The target is a YdhG-like domain-containing protein from Lishizhenia.

Target sequence: MEEISHIYLKQDEPLQSCWLALRTIIRKQDSLITECVKYGSPCFLYRDKILCYLWKDKKSNQPYILFSDGNSLHHPALDFKGRKKMKSMEIDPLQDIPIALVKEVLDEAIKVKNEKLSK

Starting nanobody, numbered sequentially along the chain: QVQLVESGGGLVQPGGSLRLSCAASGSIFSIFFSGWYRQAPGKQRELVAHISDDGDTIYADSVKGRFTISRDNAKNTVYLQMNSLKPEDTAVYYCNENRIRGGYLSISYAGRGGSWGQGTQVTVSS

Computed backbone of the complex, before any changes:
Amino acid sequence: MEEISHIYLKQDEPLQSCWLALRTIIRKQDSLITECVKYGSPCFLYRDKILCYLWKDKKSNQPYILFSDGNSLHHPALDFKGRKKMKSMEIDPLQDIPIALVKEVLDEAIKVKNEKLSK
Amino acid sequence: QVQLVESGGGLVQPGGSLRLSCAASGSIFSIFFSGWYRQAPGKQRELVAHISDDGDTIYADSVKGRFTISRDNAKNTVYLQMNSLKPEDTAVYYCNENRIRGGYLSISYAGRGGSWGQGTQVTVSS
């Protein structure tokens, strides 16, 4: 049963390729990252705690990465966008993906998780 | 600057096998992931198989267990081994490669208004 791959394969382009690229970036960031499906979307866990999701705006199909520790994340690429606890990083699927910037945000998110888990 | 050339297609009987090749040439870049797509007459282009540079793979349900994607980094070539071919596999097959340049990941696919090559025709017929 390939439930995870189905979520990616059913998306229209350019979202499908963008999500597959982001999936690869996130998975490679750290060996302790695992993947599951939550709320019909890709969900990435770090040491069994939710790190981030791949999401899309329903109207525009604009992809974004949604991070769970918004109050502890201060990277300028992240914004609450009116949320109380989660911050998003918007990805333009029609432009090259800023992989270095995405990795910077992931590094910060992982550090925050490690700090919270070590207490 | 990177050029992709698909090859290995042909006419084959049901149950037969073919190996498709996607050779990359041009500027030196870090390849991040690759994919094989296919488009049958009157159908939308669909992803068939995907491989990341760490070897993780995804296959469409219709080809799982029959097709294998692989990469030879020394030759800058991605392969699609197609076994147990069926008439419904008849299509033009296209490859893409996505690469890193200067802190950015370039994605090639039909939906970005990018160009596709001519592809390689696979026909499965008795």

All structures and binding effects here are computed predictions, not laboratory measurements.

## Variant 1: I58S

The binder carrying I58S is predicted to underperform the starting design. Ile58 in CDR2 packs against the target's Ser5 and Leu9, whereas serine offers only a hydrogen bond to Ser5. Salt bridges from binder Asp54 to target Arg27 and binder Asp56 to target Arg23 also disappear, suggesting that the hydrophobic contact helps seat the loop.

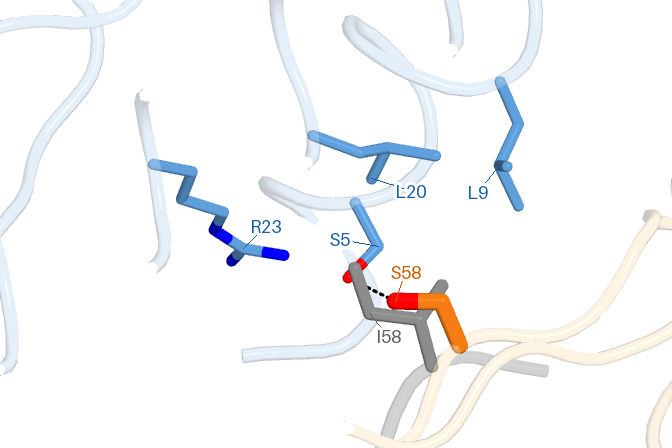
I58S, with the old side chain in gray, the new one in orange, and target Ser5, Leu9, Leu20 and Arg23 in blue. Only one of the repeated predictions is pictured each time, with dashes for its possible hydrogen bonds; the text follows the consensus of the predictions, so the two can differ.

## Variant 2: I107G

What I107G does to predicted binding is essentially nothing. Ile107 in CDR3 lies against the target's Ser17, Ala21 and Ile97, while glycine makes no lasting contact. Despite its place in the interface, this side chain appears dispensable, and the starting sequence remains the working design.

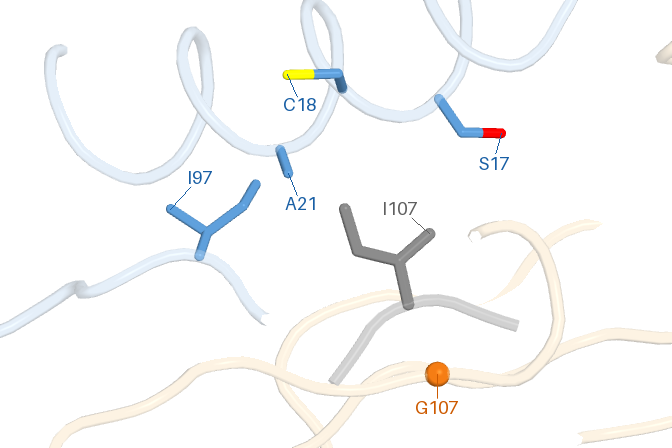
I107G near target Ser17, Cys18, Ala21 and Ile97.

## Variant 3: Y104Q

Y104Q reads as a non-event for modelled binding. Glutamine rests on the target's Asp96 and Pro98 just as the CDR3 tyrosine does, so this contact does not seem to need an aromatic ring.

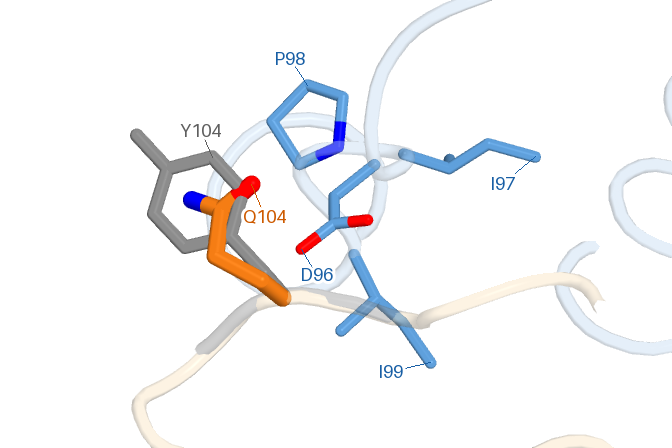
Y104Q beside target Asp96, Ile97, Pro98 and Ile99.

## Variant 4: Y109I

The predicted outcome of Y109I is a complex of about unchanged stability. Isoleucine takes over the CDR3 tyrosine's packing against the target's Glu13, Pro14 and Ser17. A branched hydrocarbon apparently covers this patch as well as the ring does.

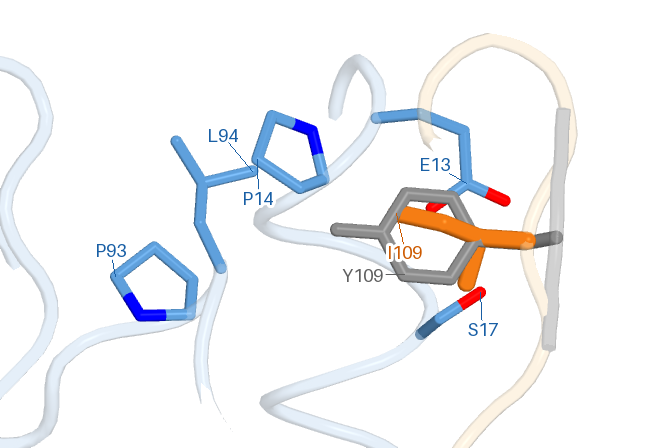
Y109I with target Glu13, Pro14, Ser17, Pro93 and Leu94.

## Variant 5: D53Y

Once D53Y is made, the binder is expected to grip more loosely than the working design. Asp53 in CDR2 forms a salt bridge with the target's Lys28; tyrosine keeps only the packing against it. The binder's Asp54 and Asp56 also lose their bridges to target Arg27 and Arg23, respectively, so the bulky ring may be displacing its neighbors.

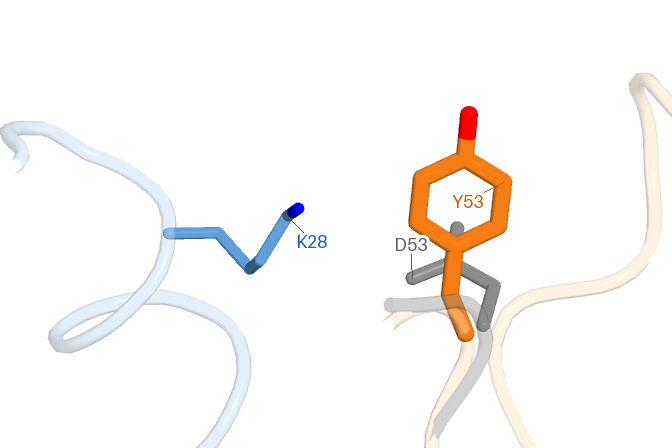
D53Y next to target Lys28.

## Variant 6: D56P

D56P pushes predicted binding sharply downward. Asp56 in CDR2 pairs with the target's Arg23 and Arg27, and with proline there the complex cannot be modelled with confidence. Proline both removes the charge and constrains the backbone, and either change could be responsible.

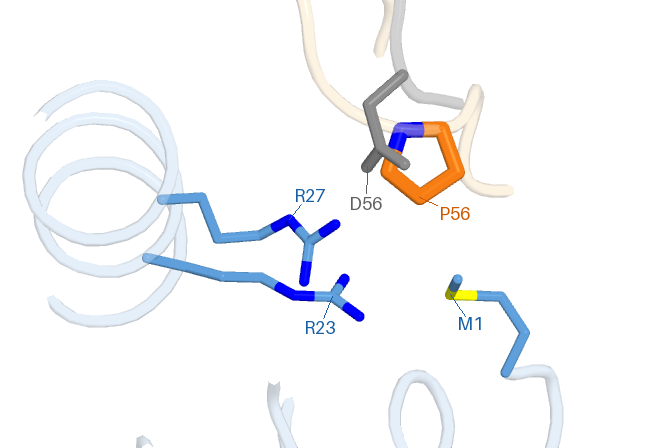
D56P with target Met1, Arg23 and Arg27.

## Variant 7: D53S

The binder carrying D53S is predicted to match the working design. Serine replaces the salt bridge to target Lys28 with a hydrogen bond, and the neighboring contacts survive. Loss of charge alone is therefore unlikely to explain the tyrosine result.

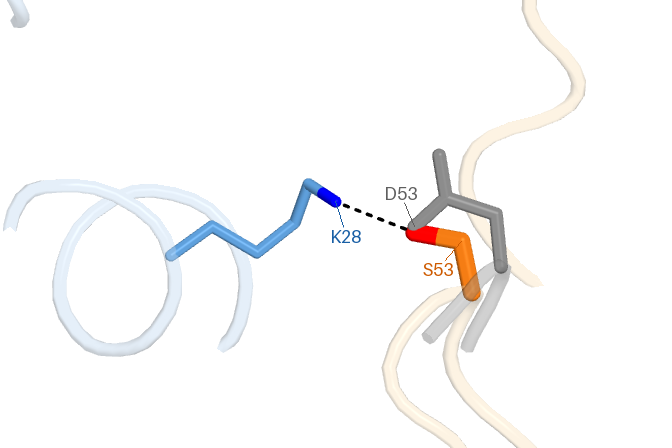
D53S next to target Lys28.

## Variant 8: H50T

H50T does essentially nothing to computed binding. His50 in CDR2 touches the target's Leu20, which the shorter threonine no longer steadily reaches. Binder Ile58 shifts from target Ser5 toward Arg23, and binder Asp54 loses its bridge to target Arg27. The interface seems to absorb these adjustments.

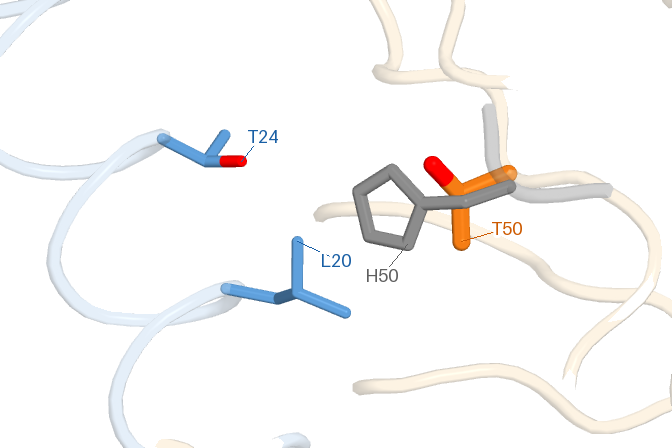
H50T near target Leu20 and Thr24.

## Variant 9: D53E

D53E looks neutral for predicted binding. Glutamate preserves both the packing and the salt bridge with target Lys28, and its extra methylene brings no evident advantage.

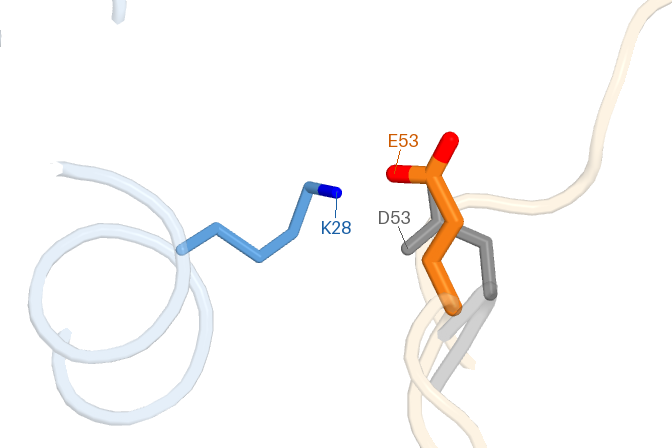
D53E next to target Lys28.

## Variant 10: Y104V

Y104V leaves the modelled complex about as stable as before. Valine still meets the target's Asp96 but gives up the tyrosine's contact with Pro98. Together with the glutamine variant, this suggests that side-chain identity matters little here.

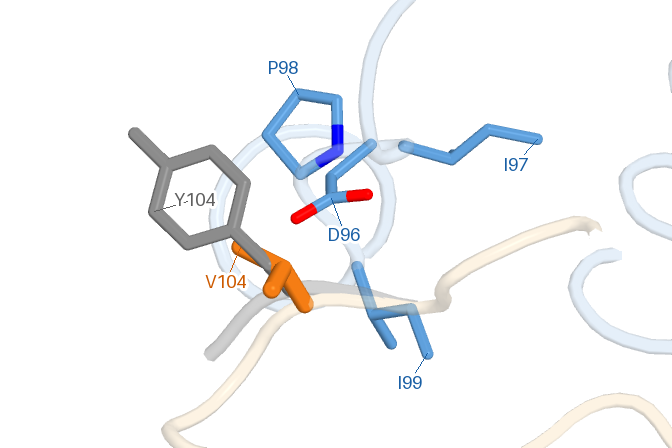
Y104V beside target Asp96, Ile97, Pro98 and Ile99.

## Variant 11: G111A

With G111A in place, the binder is expected to grip about as tightly as the working design. Gly111 in CDR3 has no persistent target contact, and the added methyl only grazes the target's Leu94, probably burying too little surface to matter.

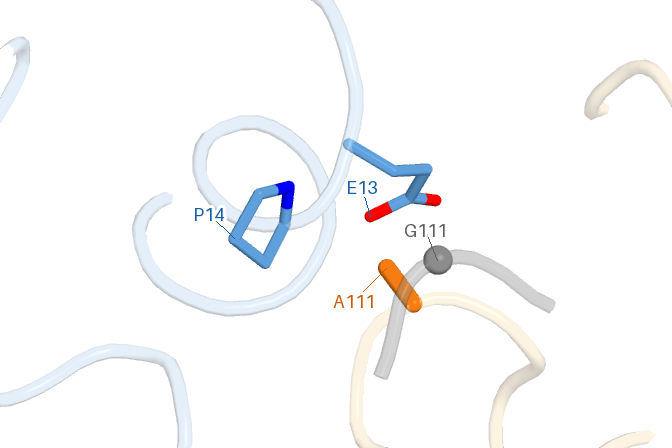
G111A with target Glu13 and Pro14.

## Variant 12: D53V

D53V moves predicted binding neither up nor down. Valine packs on target Lys28 without any charge pairing. Binder Asp54 loses its bridge to target Arg27, but binder Asp56 keeps the one to Arg23, unlike in the tyrosine variant. Position 53 thus seems more sensitive to bulk than to polarity. The working design is still the starting sequence.

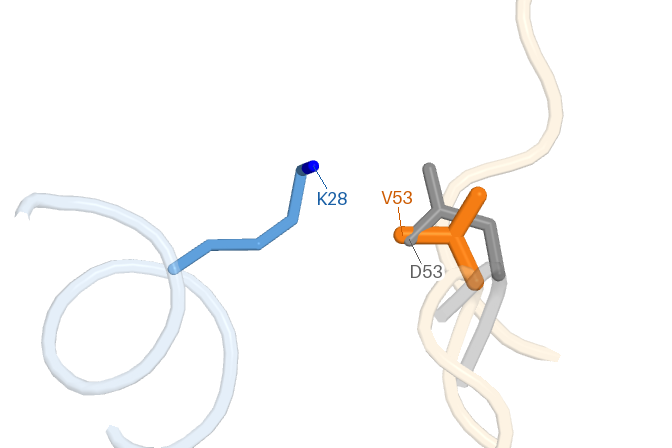
D53V next to target Lys28.

## Variant 13: R112T

The binder carrying R112T is predicted to outperform the working design. Arg112 in CDR3 forms a salt bridge with the target's Asp96, whereas threonine just brushes Pro14 and Leu94. These contacts do not explain the gain, though an exposed salt bridge may repay little of the cost of immobilizing a long side chain. R112T joins the working design.

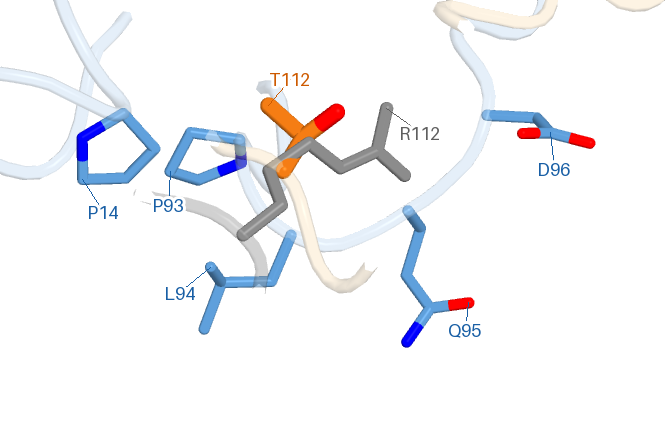
R112T among target Pro14, Pro93, Leu94, Gln95 and Asp96.

## Variant 14: D54Y

D54Y reduces predicted binding relative to the working design. Tyrosine trades this CDR2 aspartate's salt bridge with target Arg27 for packing on Arg27 and Lys28. Binder Asp56 also loses its bridge to target Arg23 and its packing on Arg27. Since the Asp54 bridge has vanished before without penalty, the disturbance of Asp56 is the likelier cause. The swap is dropped.

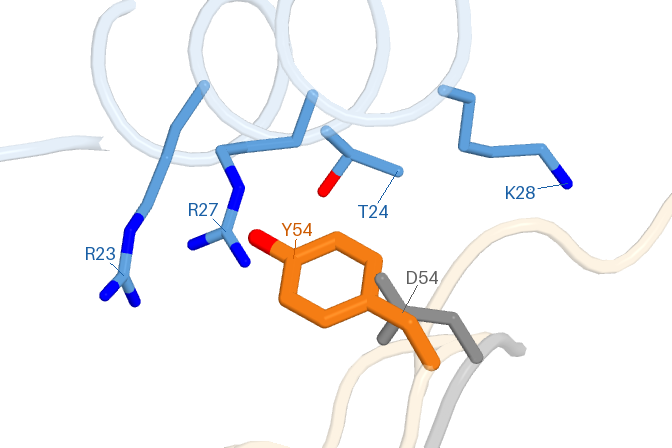
D54Y facing target Arg23, Thr24, Arg27 and Lys28.

## Variant 15: F32Y

F32Y comes out as a gain for predicted binding. In CDR1, either ring packs against the target's Thr24, Ile25, Lys28 and Ile99. Binder Asp56 loses its bridge to target Arg27 and binder Leu47 leaves target Leu9, so the contacts offer no clear reason for the improvement. The hydroxyl may suit the partly polar rim of this patch. F32Y is carried forward with R112T.

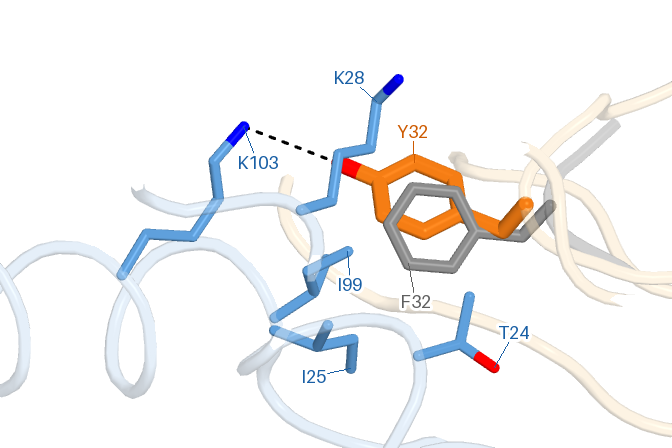
F32Y with target Thr24, Ile25, Lys28, Ile99 and Lys103.

## Variant 16: A110G

The predicted outcome of A110G is a more stable complex. Ala110 in CDR3 packs on the target's Leu94, while glycine only skims Pro93, Leu94 and Asp96. Elsewhere, binder Asp56 regains its bridge to target Arg27 and binder Ile58 meets Arg23, although binder Ser106 loses a hydrogen bond to target Asp96. Glycine's flexibility may let the loop settle more comfortably. The swap is kept.

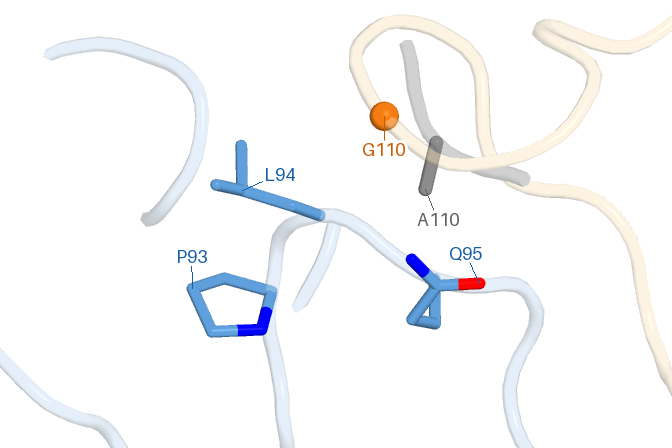
A110G near target Pro93, Leu94 and Gln95.

## What the predictions favor

The best design overall is F32Y+A110G+R112T, predicted to bind far better than the start, with a confidently modelled interface.

Final sequence: QVQLVESGGGLVQPGGSLRLSCAASGSIFSIYFSGWYRQAPGKQRELVAHISDDGDTIYADSVKGRFTISRDNAKNTVYLQMNSLKPEDTAVYYCNENRIRGGYLSISYGGTGGSWGQGTQVTVSS

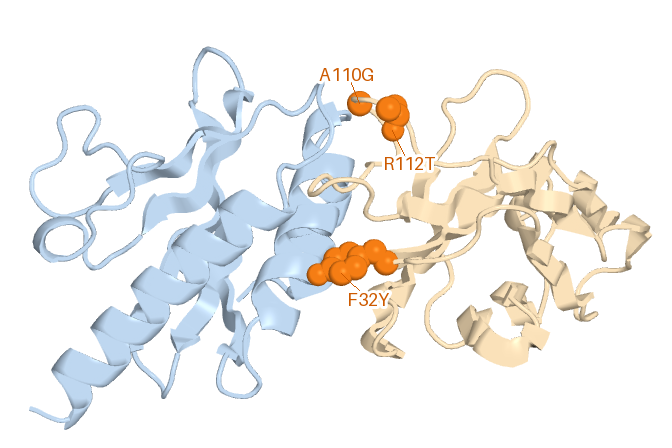
The final complex, with the target in pale blue, the binder in pale orange, and side chains that differ from the start as orange spheres.

On the target's basic helix, the predictions favor aspartate at binder position 56, facing Arg23 and Arg27. The Arg23 bridge is missing from each of the weaker variants that could be confidently modelled. Nearby, position 58 favors hydrophobic isoleucine over serine against target Ser5 and Leu9. Position 32 favors tyrosine over phenylalanine on the patch around target Ile25 and Ile99.

CDR3 holds on largely through its backbone. In the final model, binder Gly103 and Leu105 hydrogen-bond to the main chain of target Ile97, Ile99 and Ala100, and binder Gly111 does so with Leu94. Small residues are favored at the far end of this loop: glycine at 110, and threonine at 112, which now hydrogen-bonds to target Asp96.

Binder positions 50, 104, 107, 109 and 111 tolerate the individual swaps tried, and position 53 accepts small or acidic side chains. The changes to avoid are proline at 56, serine at 58, and bulky tyrosine at 53 or 54, all of which appear to unsettle CDR2 against the target's arginines.